# Nanobody substitutions against Fusobacterium FtsQ

Target, the cell division protein FtsQ: MIPSQFLNLDIFKIKKINIGENSKILNEELSAVAEKIYDKSIWQIDMKKLKQELSKDIRLESVEISHDKVGELNFKVEEKELLYYAQIGERIYLMDKKGEVFGYFNERDKMSLPLLVSKDGKNVSSLVEVLSNLQEYSFYDSISQIYEVDRNRIDIILIDGTKIFTNTSVDKKKYKVAMALYFEIIKNKKIAYMDLRFQDFIIRYVEDDNGR

Starting nanobody binder, numbered sequentially along the chain: QVQLQESGGGLVQPGGSLRLSCAASGLTSRRFRMGWFRQAPGKEREFVAMIYWGIGRTDYADSVKGRFTISRDNGKNTVYLQMDSLKPEDTAVYYCAAEVAPPGYLDRLKSEYSWGQGTQVTVSS

The predicted pose of the binder on its target:
């Protein structure tokens, strides 16, 4: 029914490409892509392939391409959110909430973030799973480090020096109770550690020799 | 860079009260602690009170417990030191201080305290 020259009509050509507010470097890269497809017929563009190529950028959480109006494309991209630093071996990486590494640490741009420490990276998913039990509360702002001591012990170090001993078997409800206990206790006492690994909570207090 | 502006110092009689304020700018994280140190003439700077911003925990020097109260206004990145039952021994220059928690508290990434210019508190009969 429709000849191929009909598909090249000016009405089908892309005349406007909307790029959202993103980082400067990402917007420059998206603008370069836009230049390559400008004035081309929408029928000439493989949108699935374009989305796949854009999605290869490890900085991106998601990519959506839509055309709500004839001749207009909308690029909607979501950048990964830097939530953790991850020390894997001797190198420090940028990490999102899912445990995906997407960049390298830069001391000039350092931010105050929790540090996940792993010797070889094999236990990263376990550490992220434990952290996910804490992310929905202000407790995230309290986390300094997390690392595995052995198969049955993961240590969380808080910014006030409190240690939490846990493992992957501790359920989310126990973390909720632990956080409530922590905030109540720190009103009057300093905690050395809380051990969550057993049926009961084990709490050790810091002895205050100098009125601390 | 973190900038600290102090106010509220002055002269007061023993048993009186003062309220110090410190506003911070340049903080990009909720993972910081902020508070007060003081320095009397001829003495080293000493800790007075601190608040961990994100969790609300407060720490006090023993010499001021029960008399001083540190508090915060999250909307303004401001801490207050309410000083009640003031004693001549509280006479000092009071410095606001802030420390952003370094990544994982790694020693090689540790930041130093940012300091205000200080405000004089004098308790004299």
């Amino acid at each position: 029914m429709i000849p191929s020259q009909f598909l090249n009509l000016d009405i089908f050509k892309i005349k406007k490409i909307n790029i959202g507010e993103n980082s400067k470097i990402l917007n420059e890269e998206l603008s370069a892509v836009a230049e390559k497809i400008y004035d081309k017929s929408i029928w000439q563009i493989d949108m699935k392939k374009l989305k796949q190529e854009l999605s290869k950028d490890i900085r991106l959480e998601s990519v959506e391409i839509s055309h709500d109006k004839v001749g207009e494309l909308n690029f909607k991209v979501e950048e990964k959110e830097l939530l953790y630093y991850a020390q894997i071996g001797e190198r420090i990486y940028l990490m999102d909430k899912k445990g995906e590494v997407f960049g390298y640490f830069n001391e000039r741009d350092k931010m105050s973030l929790p540090l996940l420490v792993s010797k070889d990276g094999k236990n990263v998913s376990s550490l992220v799973e434990v952290l996910s039990n804490l992310q929905e509360y202000s407790f995230y702002d309290s986390i300094s480090q997390i690392y595995e001591v052995d198969r049955n012990r993961i240590d969380i170090i808080l910014i006030d020096g409190t240690k939490i001993f846990t493992n992957t078997s501790v359920d989310k409800k126990k973390y909720k109770v632990a956080m409530a206990l922590y905030f109540e206790i720190i009103k009057n006492k300093k905690i050395a550690y809380m051990d969550l690994r057993f049926q009961d909570f084990i709490i050790r207090y810091v002895e205050d020799d100098n009125g601390r | 860079q973190v900038q600290l502006q102090e106010s509220g110092g002055g002269l007061v009689q023993p048993g009186g009260s003062l309220r110090l304020s410190c506003a911070a700018s340049g903080l990009t994280s909720r993972r910081f602690r902020m508070g007060w140190f003081r320095q009397a003439p001829g003495k080293e700077r000493e800790f007075v009170a601190m608040i961990y911003w994100g969790i609300g925990r407060t720490d006090y020097a023993d010499s001021v417990k029960g008399r001083f109260t540190i508090s915060r206004d999250n909307g303004k990145n401001t801490v207050y030191l309410q000083m009640d039952s003031l004693k001549p021994e509280d006479t000092a220059v009071y410095y606001c201080a802030a420390e952003v928690a370094p990544p994982g508290y790694l020693d090689r990434l540790k930041s130093e305290y940012s300091w205000g210019q200080g405000t004089q508190v004098t308790v004299s009969s």

All structures and effects on binding are computed estimates, untested by experiment.

## S29G and L106R

With S29G in CDR1 and L106R in CDR3, the design is less likely to bind, by the model. In the parent, here the starting nanobody, Ser29 only grazes target Ser112, while Leu106 rests against target Leu115. The variant has no reliable pose. A charged arginine may suit that hydrophobic contact poorly, though glycine could also loosen CDR1.

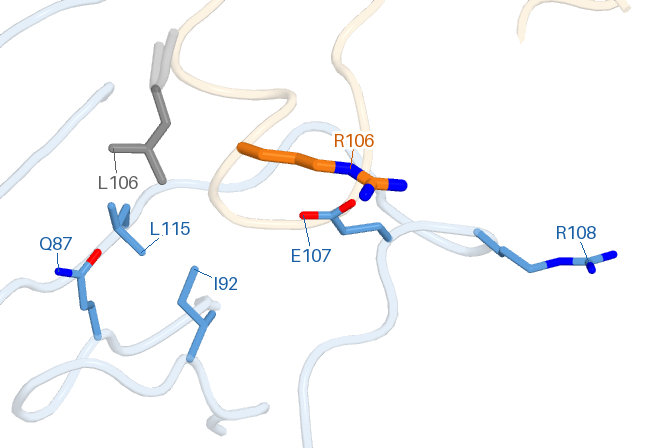
L106R overlaid on the parent's pose near target Ile92 and Leu115, with the old side chain gray, the new one orange and target residues blue. The close-ups each come from a single predicted structure, whose polar contacts are dashed; a bond that most other predictions lack is treated as absent in the text.

## R31G and I55V

Predicted affinity falls with R31G in CDR1 and I55V in CDR2. The parent's Arg31 hydrogen-bonds to the backbone of target Ser112, Leu113, Asp141 and Ile143, and to the Ser112 side chain. Ile55 lies against target Ser142 and Phe183. The model cannot place the variant with confidence. Glycine's inability to replace the arginine's network seems a likelier cause than the modest trim to valine.

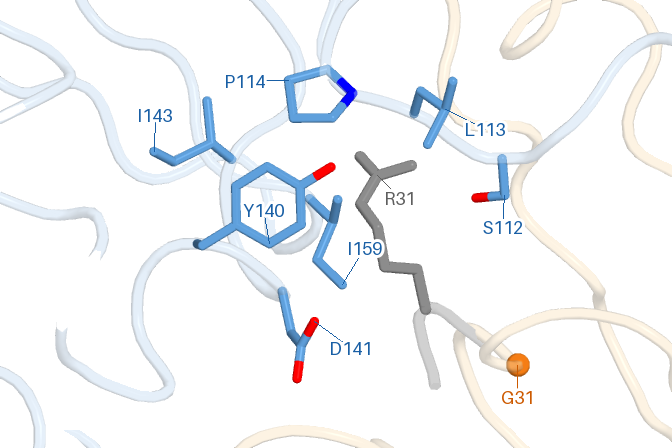
R31G overlaid on the parent's pose, with target Ser112, Leu113, Asp141 and Ile143.

## R57Y and Y105V

R57Y in CDR2 and Y105V in CDR3 lower predicted affinity. Arg57 forms a salt bridge with target Asp160, although it sits near the like-charged Lys190, and Tyr105 contacts target Ile159. No dependable pose emerges. Tyrosine cannot make the salt bridge and valine has less reach, so either could contribute.

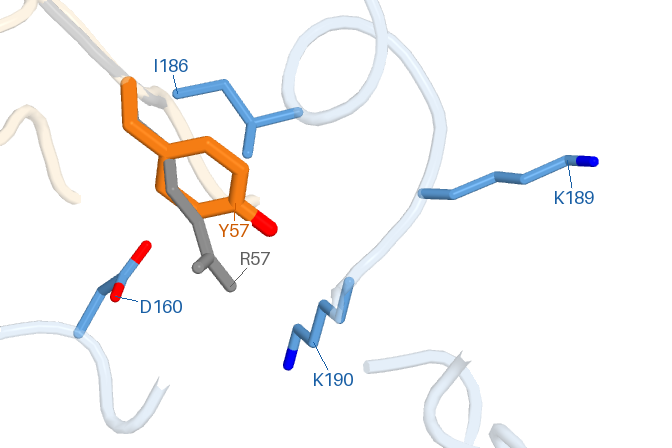
R57Y overlaid on the parent's pose, with target Asp160 and Lys190.

## G54P and P102Y

The design carrying G54P in CDR2 and P102Y in CDR3 is more likely to bind, by the model, and becomes the parent. Neither original residue touches the target consistently. Pro54 now meets target Asp141 and Ile159, and Tyr102 lies along the target loop of Lys110, Met111 and Ser112. Elsewhere, binder Ile55 gains contact with target Tyr182, while binder Gly104 loses a backbone hydrogen bond to target Gln145. Both substitutions plausibly help by covering unused surface, but their shares are unknown.

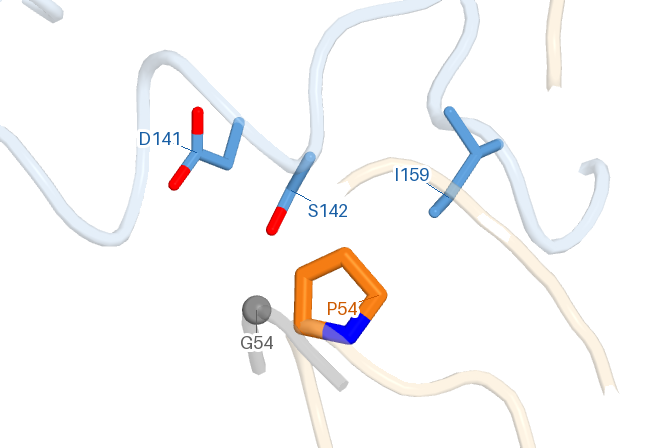
G54P beside target Asp141, Ser142 and Ile159.

## R57K and D59M

Predicted affinity drops sharply with R57K and D59M in CDR2. Arg57 pairs with target Asp160 and contacts Ile186 and Lys190, while Asp59 brushes Lys190. The variant's placement is uncertain. Lysine keeps the charge but lacks arginine's broad hydrogen-bonding group, and methionine removes a negative charge that may offset the neighboring positive ones.

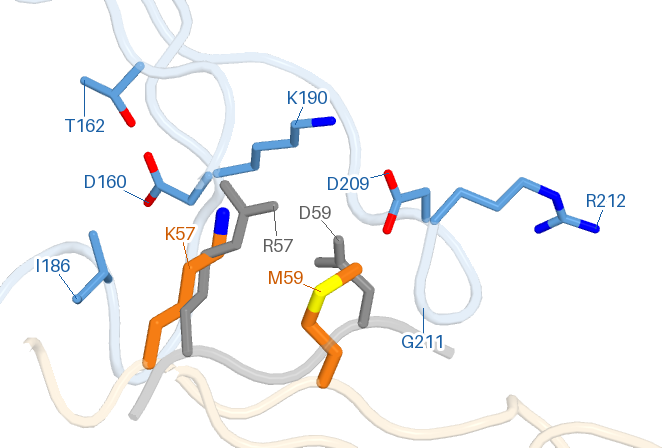
R57K and D59M with target Asp160, Ile186 and Lys190.

## S29G and A101K

Combining S29G with A101K in CDR3 makes binding much less likely, by the model. Ser29 is peripheral, but Ala101 hydrogen-bonds through its backbone to target Ser112 and touches Ile159. No convincing pose remains. A charged lysine may fit badly beside that isoleucine, although S29G has now appeared in two weaker designs and cannot be cleared.

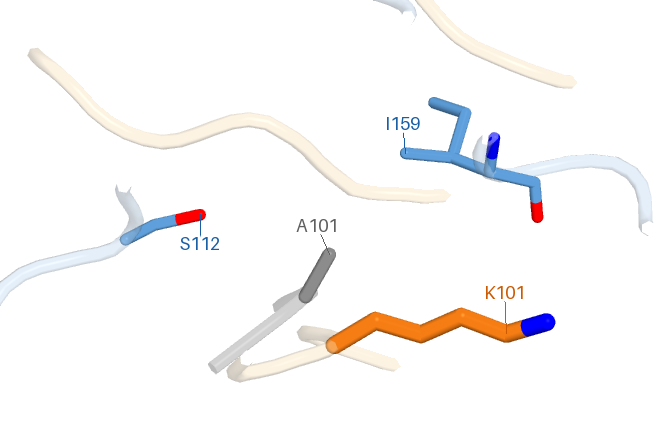
A101K overlaid on the parent's pose, with target Ser112 and Ile159.

## Y52E and Y102N

Y52E in CDR2 and Y102N bring a large fall in predicted affinity. Tyr52 rests on target Asp160, and Tyr102 covers target Lys110 through Ser112. The model settles on no pose. Glutamate could repel Asp160, and asparagine offers far less packing surface than an aromatic ring.

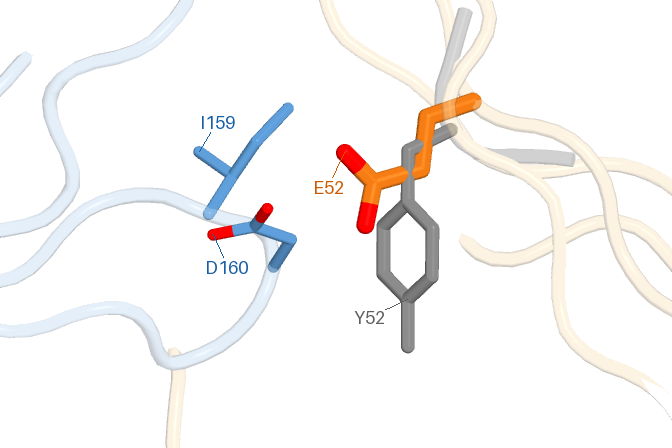
Y52E overlaid on the parent's pose, with target Ile159 and Asp160.

## R31S and R57K

With R31S and R57K, the design is far less likely to bind, by the model. The parent's Arg31 bonds to the backbone of target Ser112, Asp141 and Ile143, and Arg57 pairs with target Asp160. The variant cannot be positioned reliably. Serine is probably too short to span those backbone groups, but R57K also featured in an earlier large loss.

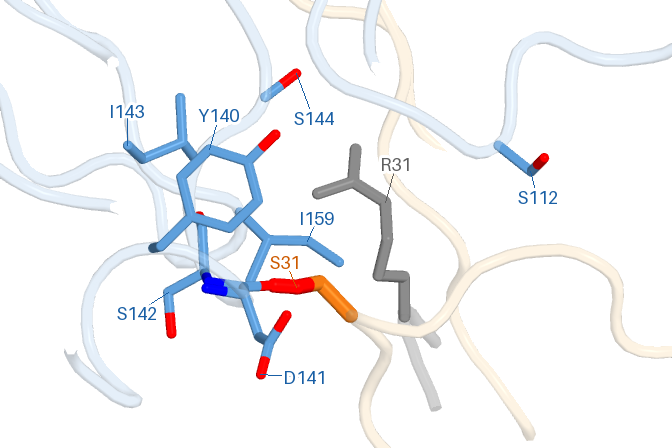
R31S among target Ser112, Asp141 and Ile143.

## S29R and R30Y

Predicted affinity falls steeply with S29R and R30Y in CDR1. Ser29 scarcely reaches target Ser112, whereas Arg30 contacts target Tyr137 and forms a salt bridge with Asp141. The resulting pose is unreliable. Moving the positive charge one position along may put it out of reach of the aspartate.

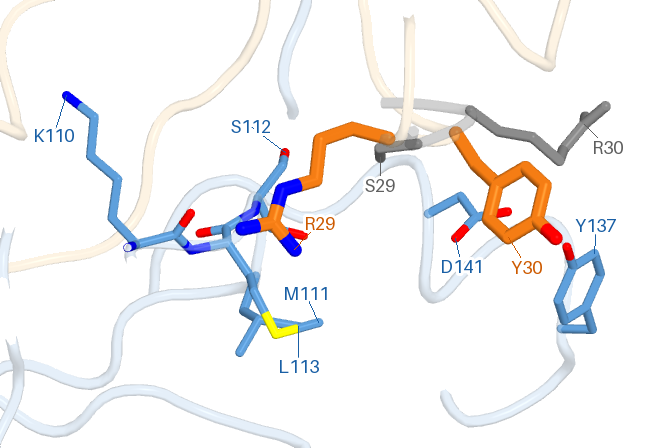
S29R and R30Y overlaid on the parent's pose, with target Ser112, Tyr137 and Asp141.

## P54A and I55T

P54A and I55T in CDR2 raise predicted affinity, and this design becomes the parent. Ala54 keeps proline's contact with target Asp141 but loses Ile159. Thr55 still touches target Tyr182 and Phe183, giving up isoleucine's contacts with Asp160 and Ile186.

The pose shifts, bringing binder Pro103, Arg108 and Leu109 against target Phe105, Val117 and Leu115, respectively, while binder Arg57 leaves Ile186. Since local contacts shrink, the gain may come from smaller CDR2 residues letting CDR3 settle more closely.

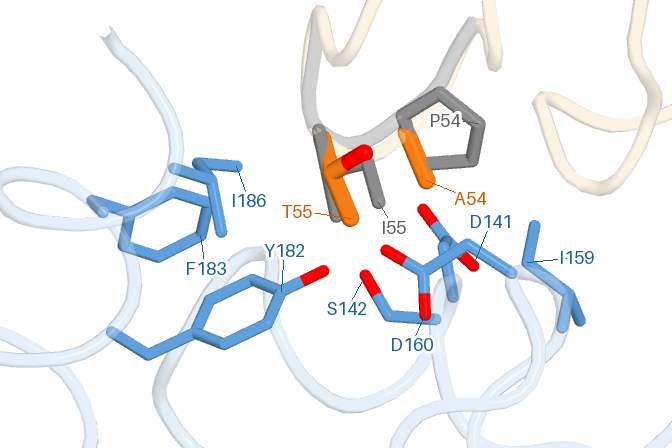
P54A and I55T with target Asp141, Ile159, Tyr182 and Phe183.

## R31L and T55I

R31L and T55I make the design much less likely to bind, by the model. Arg31's backbone partners now include target Tyr140, and Thr55 rests on target Tyr182 and Phe183. No trustworthy pose is found. Earlier parents accommodate Ile55, so suspicion falls mainly on Leu31, whose side chain cannot donate hydrogen bonds.

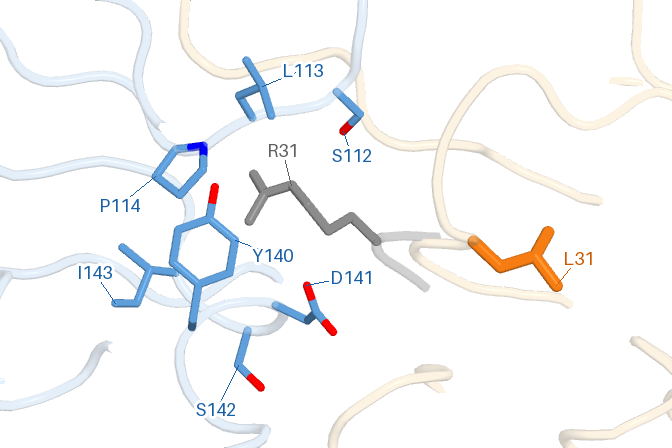
R31L overlaid on the parent's pose, with target Ser112, Tyr140, Asp141 and Ile143.

## Y52K and Y105R

A large drop in predicted affinity follows Y52K and Y105R. Binder Tyr52 lies on target Ile159 and Asp160, and binder Tyr105 now touches target Ile92 and Phe105. The variant lacks a well-defined pose. Both substitutions exchange a ring for a flexible, charged chain beside hydrophobic residues, and this design alone cannot separate their effects.

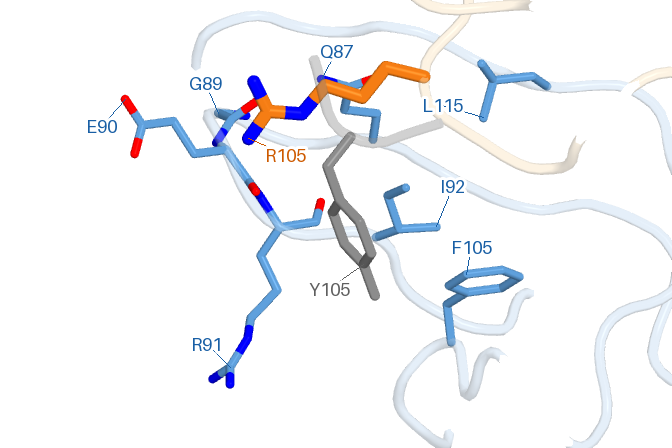
Y105R overlaid on the parent's pose, with target Ile92, Phe105 and Leu115.

## S29F and D59W

With S29F and D59W, predicted affinity is far lower. Ser29 remains marginal, but Asp59 forms a salt bridge with target Lys190 in this parent. The model gives no secure placement. Tryptophan cannot supply that charge pairing, a plausible cause, although phenylalanine might also crowd CDR1.

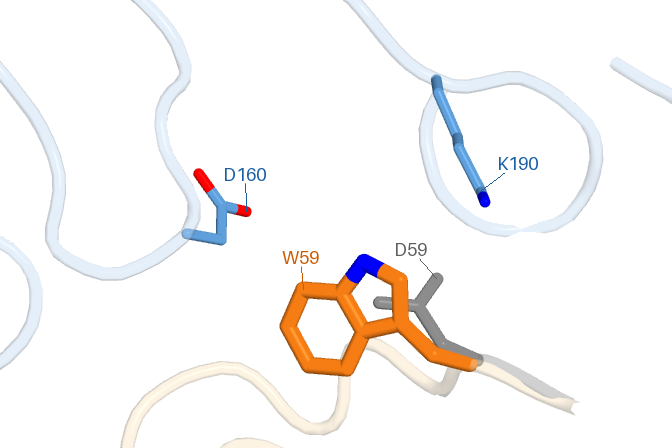
D59W overlaid on the parent's pose, with target Asp160 and Lys190.

## T55S and Y105R

T55S and Y105R leave predicted affinity about level, so the parent stays. Ser55 keeps target Tyr182 but loses Phe183, and Arg105 makes no lasting contact where tyrosine touched target Ile92 and Phe105. These contacts appear dispensable. Tolerance of Y105R here also points to Y52K as the main problem in their earlier pairing.

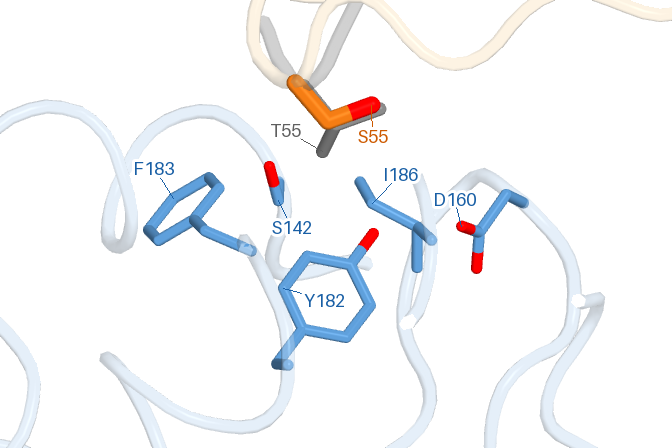
T55S with target Asp160, Tyr182 and Phe183.

## Y52R and A101V

The design with Y52R and A101V is far less likely to bind, by the model. In the parent, Tyr52 covers target Ile159 and Asp160, and Ala101's backbone bonds to target Ser112. The variant's pose is unresolved. Valine could keep a backbone bond, so losing the ring at 52 is the stronger suspect, even with a positive replacement near Asp160.

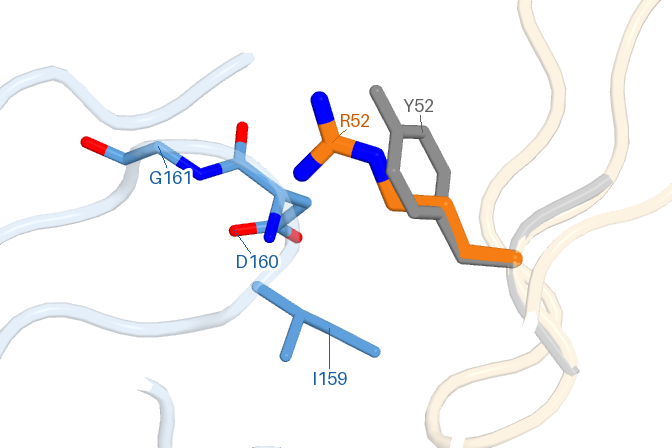
Y52R overlaid on the parent's pose, with target Ile159 and Asp160.

## A101I and Y102F

Predicted affinity rises with A101I and Y102F in CDR3, making this design the parent. Ile101 preserves the backbone bond to target Ser112 and reaches Ile159, which alanine did not touch in the preceding parent. Phe102 retains tyrosine's contacts with target Lys110, Met111 and Ser112, suggesting the hydroxyl is unnecessary.

As the pose shifts, binder Pro103 moves from target Tyr85 and Phe105 to Leu115, and binder Arg108 leaves target Val117. Hydrophobic packing at 101 may explain the gain, but neither substitution is tested alone.

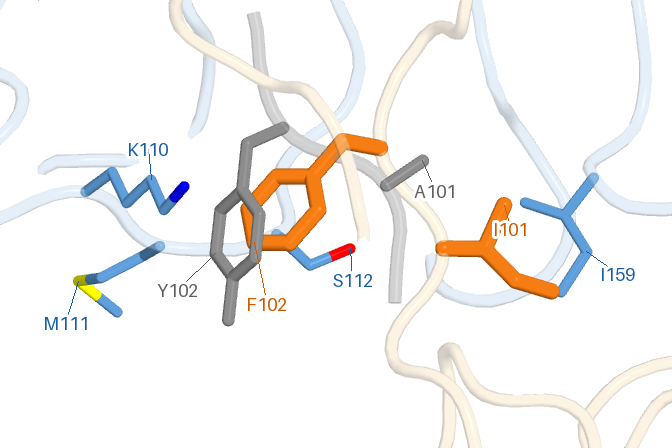
A101I and Y102F with target Lys110, Met111, Ser112 and Ile159.

## R108P and L109S

R108P and L109S in CDR3 leave the design about as likely to bind, by the model, and are not kept. Neither arginine nor proline at 108 engages the target steadily. Ser109 loses leucine's contacts with target Phe105 and Lys110, which suggests that this edge of the interface contributes little.

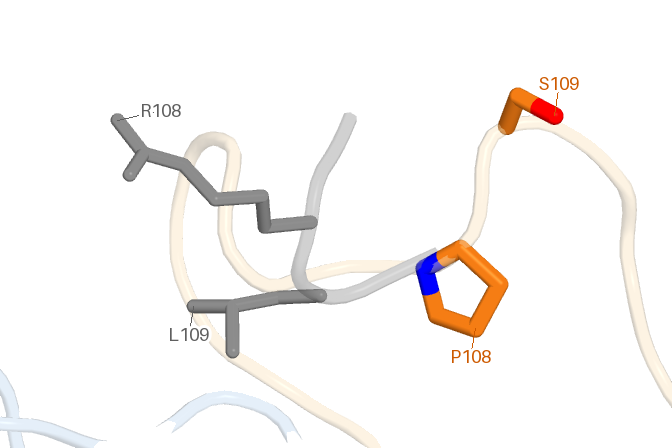
R108P and L109S, with the parent overlaid on the new pose and no target residue close enough to draw.

## I101V and R108P

Predicted affinity falls with I101V and R108P, and the parent is retained. Val101 keeps the bond to target Ser112 and the contact with Ile159, while position 108 stays clear of the target. Binder Thr55 loses its hydrogen bond and packing with target Asp160 but gains Phe183, and binder Arg57 gains a salt bridge to Asp160.

These contacts do not clearly explain the decline. R108P was tolerated alongside L109S, hinting that valine fills its site less well than isoleucine.

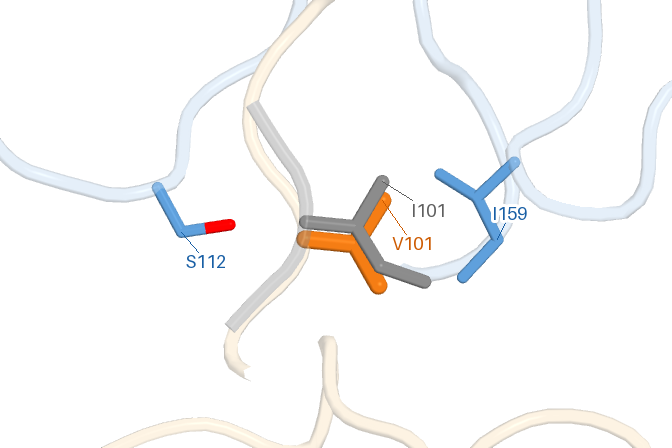
I101V with target Ser112 and Ile159.

## The resulting nanobody

The best design carries G54A, I55T, A101I and P102F. It has a confidently modeled interface and is far more likely to bind than the start, by the model.

Final sequence: QVQLQESGGGLVQPGGSLRLSCAASGLTSRRFRMGWFRQAPGKEREFVAMIYWATGRTDYADSVKGRFTISRDNGKNTVYLQMDSLKPEDTAVYYCAAEVIFPGYLDRLKSEYSWGQGTQVTVSS

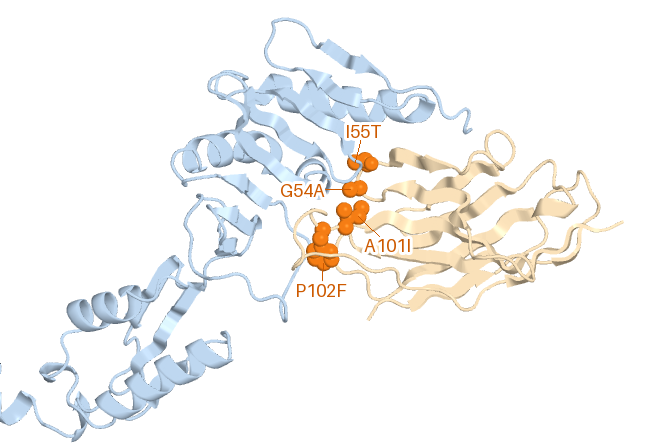
The whole final complex, with the target pale blue, the binder pale orange and side chains that differ from the start as orange spheres.

## What FtsQ wants from a binder

The predictions favor arginine at binder position 31, where it can bond to the backbone of target Ser112, Leu113, Tyr140, Asp141 and Ile143. Around target Ile159 and Asp160, they favor Tyr52, Arg57 and a hydrophobic Ile101, whose backbone also bonds to target Ser112. Binder Asp59 supplies a negative partner for target Lys190, and Arg30 stays beside target Asp141.

An aromatic ring at binder 102 suits the target's Lys110 to Ser112 loop. Small residues at 54 and 55 fit beside target Asp141 and Tyr182, with Thr55 able to hydrogen-bond to Asp160. Binder positions 105, 108 and 109 appear more forgiving.

The predictions disfavor replacing Arg31 or Arg57, putting a charge at 52 or 101, or removing the acid at 59. Because every design pairs two substitutions, these preferences for individual positions remain inferences.